How does a binder grip a surface where greasy patches sit right beside negative charges? This site, on an Icc-related predicted phosphoesterase from Rhizobiaceae, is built largely from loops that mix aromatic and aliphatic side chains with acids and histidines. The binder is a nanobody. Its structures, and the effect of every substitution on the interface, are computed rather than measured.

Target sequence: MKLWIFSDLHLEFDPTPLPIPEADVAICAGDISTDGILPSIDWLSHIGKRMPVVFVAGNHEFYYSSVQEDLESARRQLGERPWQNVYFQENSAVAIQGVRFLGTTLWTDYRLLGSPQPSMAHAEDTMTDFKRIKYRKFPYKRFRPIDAFRMHRDAIAYLKTTKNSDWDKTVVVSHHAPSMKSIPAVYRNDPATPHFASDLEALIHELRPELWVHGHIHARADYMIGGTRVVCNPRGYPQENGVSHFDPGLVIDV

Starting nanobody: EVQLVESGGGLVQPGGSLTLSCAASGFTVSSYGMAWYRQAPGKKRELVAGITKNGNTLYMDSVKGRFTISRDNAKNSVYLQMNSLRAEDTAVYYCARIDGNPLLDDYEIHWGQGTLVTVSS

Numbering runs sequentially along each chain and follows no antibody scheme. Each round is built on and compared with the reference, meaning the best design so far.

What does N56G+L58I do in CDR2? The binder's Asn56 rests against target Val186 and hydrogen-bonds to its backbone, while Leu58 only grazes Val186 and Tyr187. The pair is predicted to be beneficial and becomes the reference. Gly56 gives up the hydrogen bond, but Ile58 now lies against both target residues. Its branched side chain may suit this nonpolar patch, and glycine may ease the loop's shape, though this round cannot separate the two.

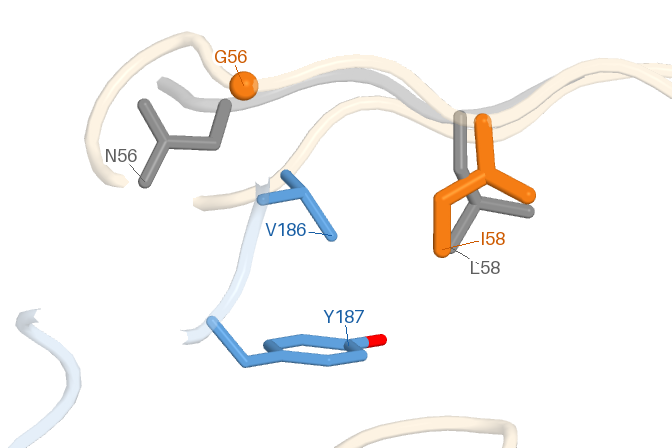
N56G+L58I beside target Val186 and Tyr187, with old side chains in gray, new ones in orange and target residues in blue. Here and below, any dashes link polar atoms that lie close in one sampled model; the description keeps to bonds found in a majority of the models.

How does I58V+N101I fare? Ile58 covers target Val186 and Tyr187, and Asn101 in CDR3 also leans on Tyr187. The combination is predicted to be deleterious, so the reference stands. Ile101 still meets Tyr187, but Val58 has no lasting contact with the target. Valine may be too short, although either substitution could contribute.

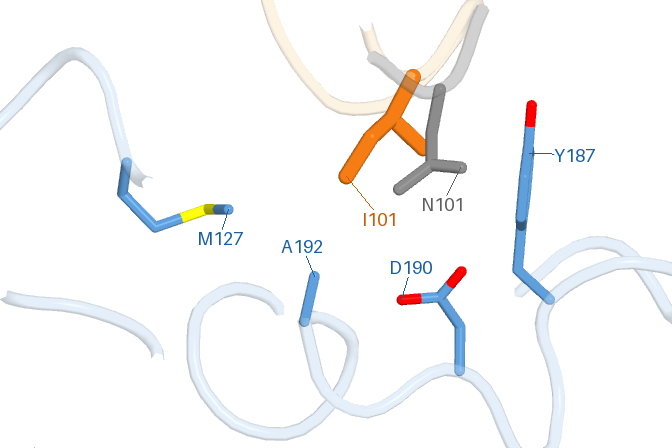
N101I with target Met127, Tyr187, Asp190 and Ala192.

What follows from D105F, at a CDR3 aspartate that lies against target Phe196? It is predicted to be strongly deleterious and is dropped. The variant cannot be placed reliably on the target, so its contacts are unknown. A bulky nonpolar ring may be a poor match for the polar groups nearby.

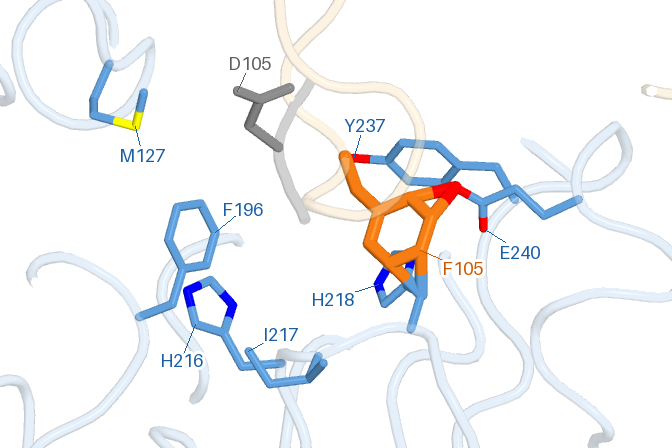
D105F among target Phe196, His216, His218 and Tyr237.

What about Y59G+D105E? The binder's Tyr59 only brushes target Val243, and Asp105 sits against target Phe196. This pair is predicted to be beneficial, and both substitutions are carried forward. Gly59 stays marginal, whereas Glu105 hydrogen-bonds to target Asn59 and His216, contacts His218 and bonds through its backbone to Tyr237. The longer side chain may reach enough partners to offset its approach to the target acids Asp8, Asp31 and Asp129, but Gly59 could share the credit.

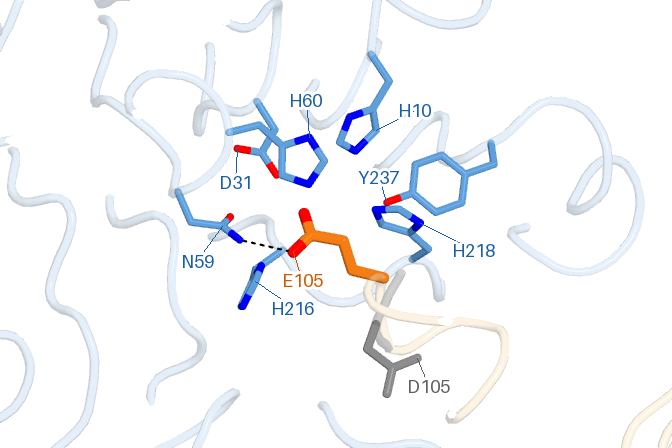
D105E with target Asp31, Asn59, His216, His218 and Tyr237.

How does the interface respond to L103K+E105D? Leu103 nestles against target His218, Glu240 and Val243, its backbone bonding to the first two, while Glu105 reaches target Asn59 and His216. The change is predicted to be strongly deleterious and is not kept. No dependable bound arrangement emerges. Partly burying a lysine charge is a plausible cost, as is shortening the acid.

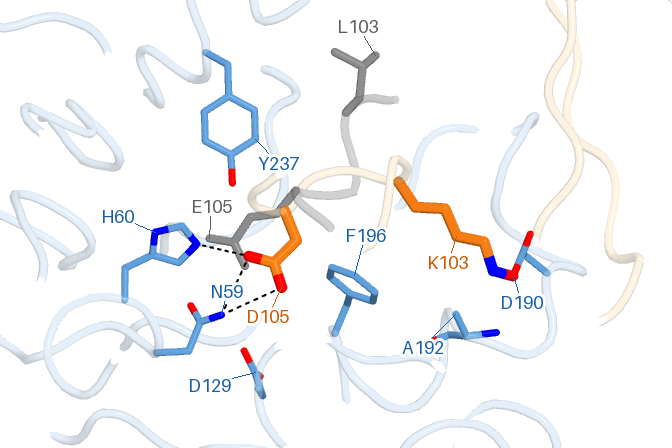
L103K+E105D with target Asn59, Asp129, Asp190 and Phe196.

What happens with N101T+L103I? In the reference, Asn101 touches target Tyr187 and now hydrogen-bonds to Asp190, and Leu103 sits among target His218, Glu240 and Val243. Predicted to be strongly deleterious, the pair is set aside. Ile103 keeps leucine's contacts and adds target Pro184, Tyr187 and Ala219, but Thr101 loses the Asp190 bond, and the backbone bond between binder Leu47 and target Gln239 disappears. The added packing may not repay the lost hydrogen bonds.

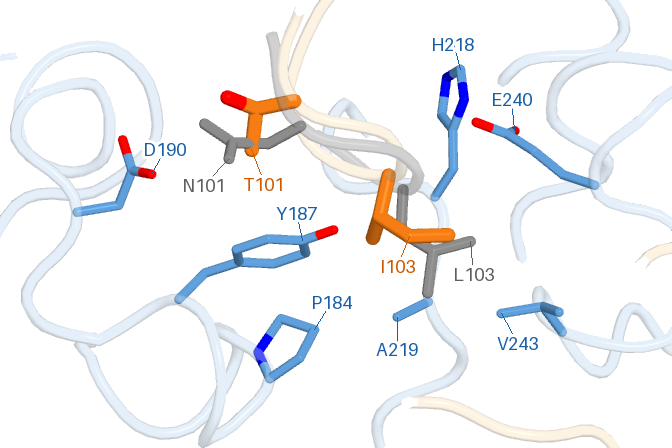
N101T+L103I with target Tyr187, Asp190, His218 and Glu240.

What is the effect of T52L+G59S? Thr52 rests on target Val186 and Tyr187, and Gly59 skims target Val243. Together the substitutions are predicted to be strongly deleterious, leaving the reference unchanged. Both new residues keep the same partners, so the contacts do not explain the result.

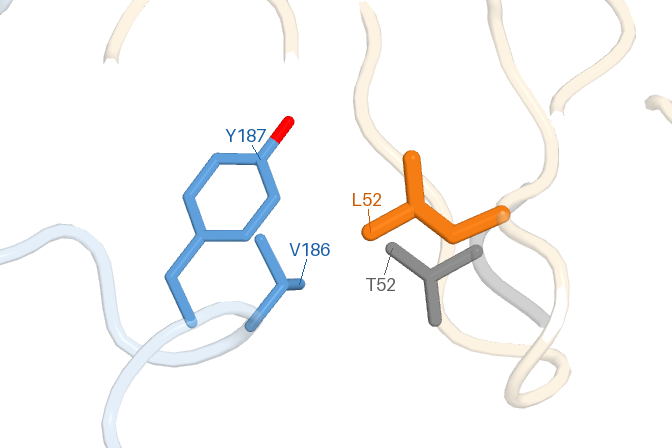
T52L beside target Val186 and Tyr187.

What does N101L do by itself? It replaces the asparagine that lies on target Tyr187 and bonds to Asp190. The substitution is predicted to be deleterious and is not retained. Leu101 touches both residues, but its side chain cannot hydrogen-bond. Since the two side chains are similar in size, the amide probably matters next to this carboxylate.

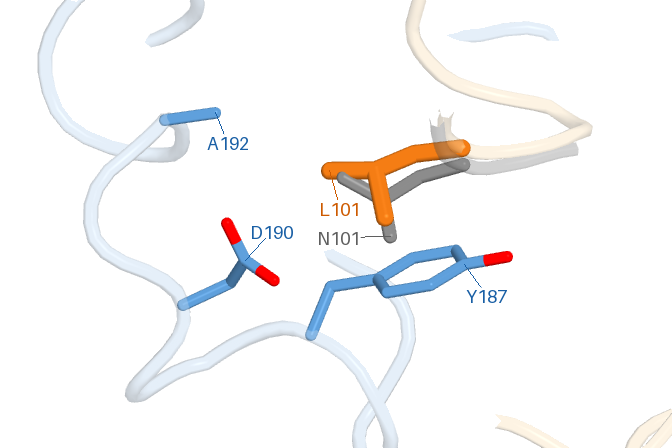
N101L with target Tyr187, Asp190 and Ala192.

Where does L103N+D106S lead? Leu103 contacts target His218, Glu240 and Val243, while Asp106 lies against target Met127 and Thr128 and hydrogen-bonds to the latter. The pair is predicted to be strongly deleterious, and the reference holds. The variant's position on the target is too uncertain for contacts to be read. Less nonpolar surface at 103 or less reach at 106 could be responsible.

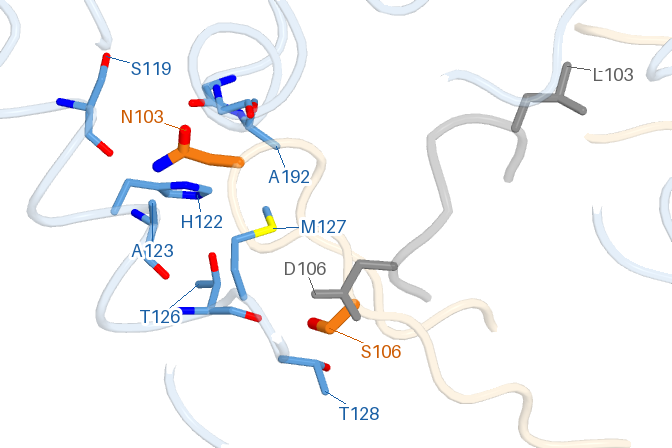
L103N+D106S laid onto the reference pose, with target Met127, Thr128, Ala192 and His195.

How does Y107S turn out? The binder's Tyr107 lies against target Tyr237 and Glu240 and hydrogen-bonds to Gln239 and Glu240. Serine here is predicted to be strongly deleterious and is discarded. It makes only glancing contact with Gln239, which also loses its backbone bond to binder Leu47. The ring apparently supplies both packing surface and the length to deliver a hydroxyl to the target.

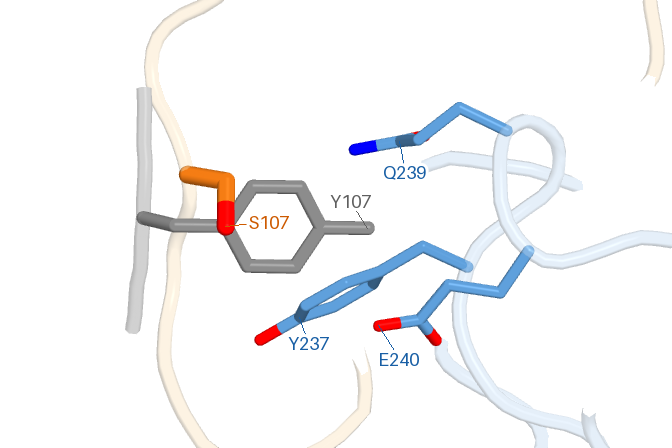
Y107S with target Tyr237, Gln239 and Glu240.

What comes of L104F+E105D? Leu104 occupies a hydrophobic patch formed by target Tyr187, Phe196 and Ile217, and Glu105 bonds to target Asn59 and His216. The combination is predicted to be strongly deleterious and goes no further. Phe104 keeps the patch and adds target Ile183, but Asp105 trades its hydrogen bonds for contact with target Met127 and Phe196. Crowding by the ring, the shorter acid or both may be to blame.

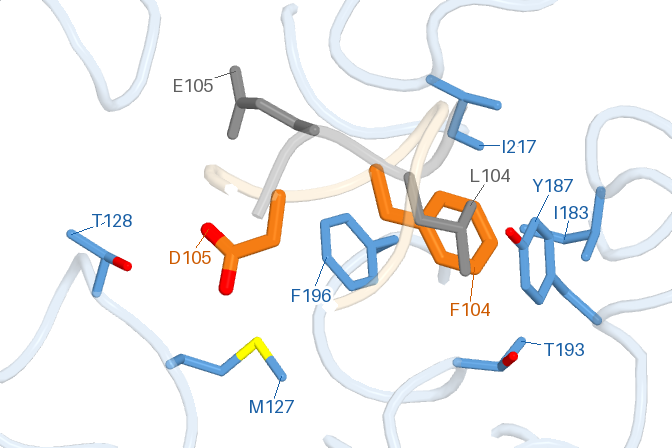
L104F+E105D with target Met127, Ile183, Tyr187, Phe196 and Ile217.

What if G56N restores the starting residue where glycine scarcely meets target Val186? The reversal is predicted to be strongly deleterious, so Gly56 stays. Asn56 rests against Val186 again, without its original hydrogen bond. The contacts offer no clear explanation, but this single substitution shows that glycine matters in the reference, perhaps for the backbone angles it allows.

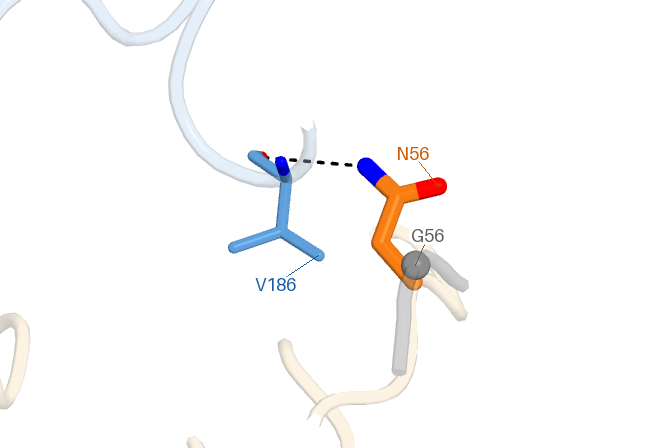
G56N beside target Val186.

How does L103F compare with the leucine seated among target His218, Glu240 and Val243? It is predicted to be strongly deleterious, and leucine remains. Phe103 keeps the same partners and backbone bonds, but binder Glu105 loses its bond to target Tyr237, and Asp106 leaves target Met127. The larger ring may push the neighbouring part of CDR3 out of place.

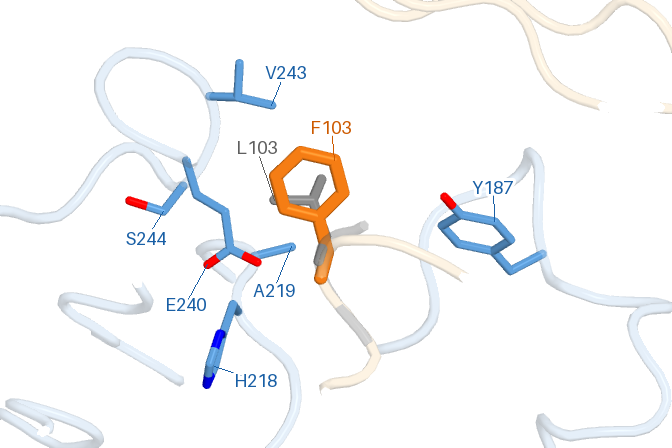
L103F with target His218, Ala219, Glu240 and Val243.

What does N101P+E105D bring? Asn101 touches target Tyr187 and bonds to Asp190, while Glu105 bonds to target Asn59 and His216. These substitutions are predicted to be strongly deleterious together, and neither is kept. Pro101 retains only Tyr187, and Asp105 turns toward target Thr128, taking over bonds made by binder Asp106. The missing amide and the rearranged loop are both possible causes.

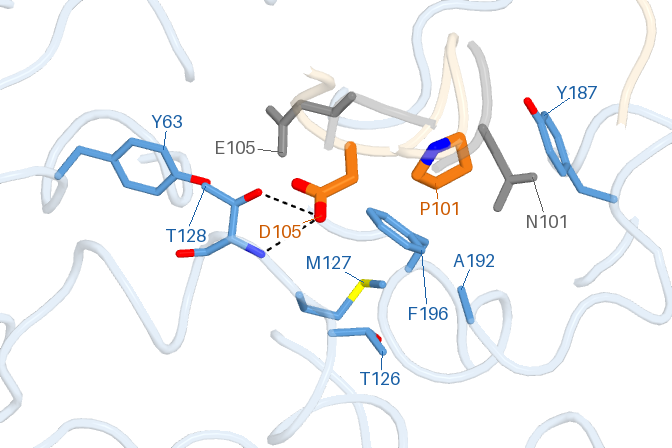
N101P+E105D with target Thr128, Tyr187 and Phe196.

What about Y107F+I109L? Tyr107 lies on target Tyr237 and bonds to Gln239 and Glu240, and Ile109 also touches Gln239. The pair is predicted to be deleterious, so the reference is unchanged. Leu109 keeps its partner and Phe107 preserves the ring's packing, but the tyrosine's hydrogen bonds are gone. The smaller penalty than with serine suggests that ring and hydroxyl both contribute, though I109L may play a part.

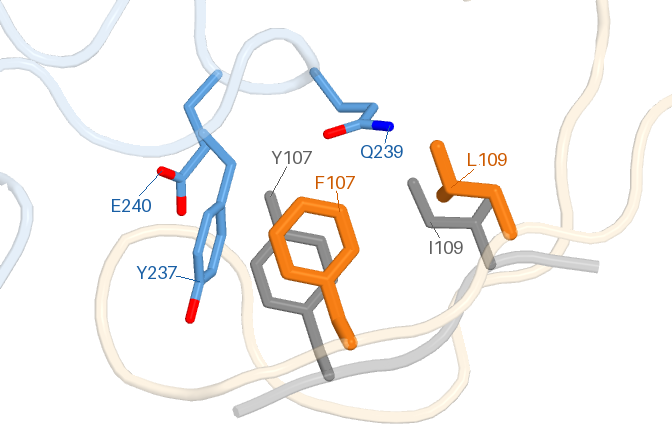
Y107F+I109L with target Tyr237, Gln239 and Glu240.

What does P102I do at a CDR3 proline whose backbone hydrogen-bonds to target Tyr187? It is predicted to be beneficial and joins the reference. Ile102 keeps that bond and gains no partner of its own. Elsewhere, binder Ile58 regains Tyr187, and Glu105 moves from target Asp8, Asp31 and Asn59 toward Met127 and Asp190. Releasing proline's backbone constraint may let the loop settle more comfortably.

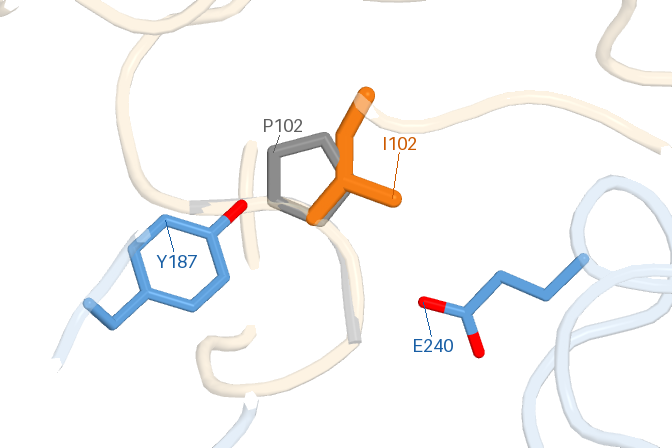
P102I with target Tyr187 and Glu240.

How does N101P+L103F fare in this setting? Asn101 still meets target Tyr187 and Asp190, and Leu103 target His218, Glu240 and Val243. The pair is predicted to be strongly deleterious and is dropped. Pro101 touches Asp190 without bonding to it, while Phe103 gains target Pro184 and Tyr187 but loses Glu240. Either loss could matter, in keeping with the earlier rounds at these positions.

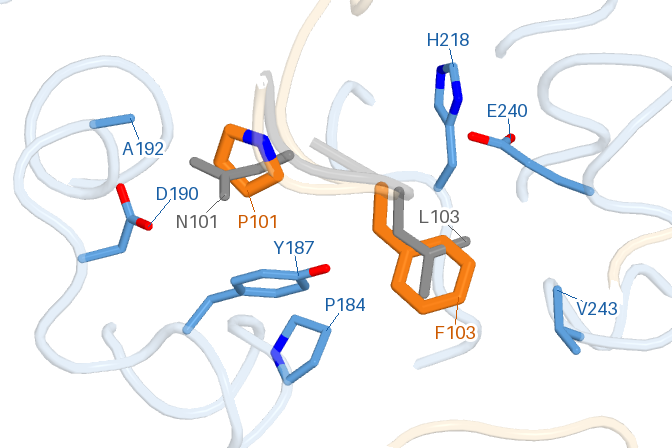
N101P+L103F with target Pro184, Tyr187, Asp190, His218 and Glu240.

The best design overall carries N56G+L58I+Y59G+P102I+D105E. The set is predicted to be strongly beneficial relative to the start, and the interface is modelled with confidence.

Final sequence: EVQLVESGGGLVQPGGSLTLSCAASGFTVSSYGMAWYRQAPGKKRELVAGITKNGGTIGMDSVKGRFTISRDNAKNSVYLQMNSLRAEDTAVYYCARIDGNILLEDYEIHWGQGTLVTVSS

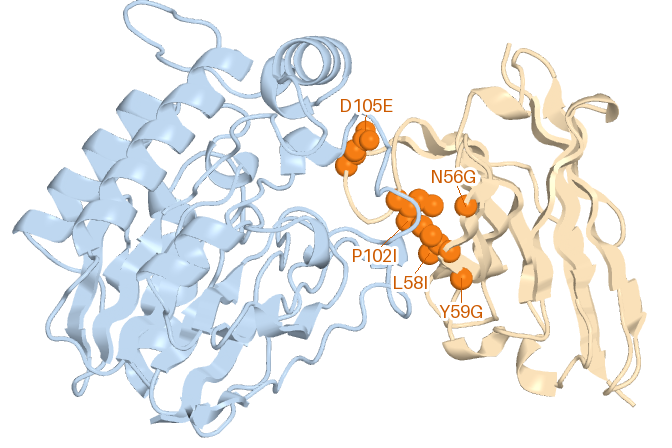
The whole final complex, with the target in pale blue, the binder in pale orange and the side chains that differ from the start as orange spheres.

What, then, does this target want from a binder? The predictions favor an interface carried by CDR3: an amide at 101 for target Asp190, leucine at 103 against His218, Glu240 and Val243, and tyrosine at 107 for Tyr237, Gln239 and Glu240. The binder's Leu104 covers the hydrophobic patch, Asp106 supplies hydrogen bonds, and isoleucine is preferred to proline at 102. Glutamate appears to suit 105, although its partners shift and it is never compared with aspartate in isolation.

In CDR2, the predictions favor glycine at 56, with Thr52 and Ile58 against target Val186 and Tyr187. The unchanged framework adds a salt bridge from Lys44 to target Asp14 and a backbone bond from Leu47 to target Gln239. The predictions argue against phenylalanine at 103 or 105, a small side chain at 107, and giving up the polar groups at 101 and 107. Every variant that replaces Leu103 is predicted to be strongly deleterious, even when it touches more of the target.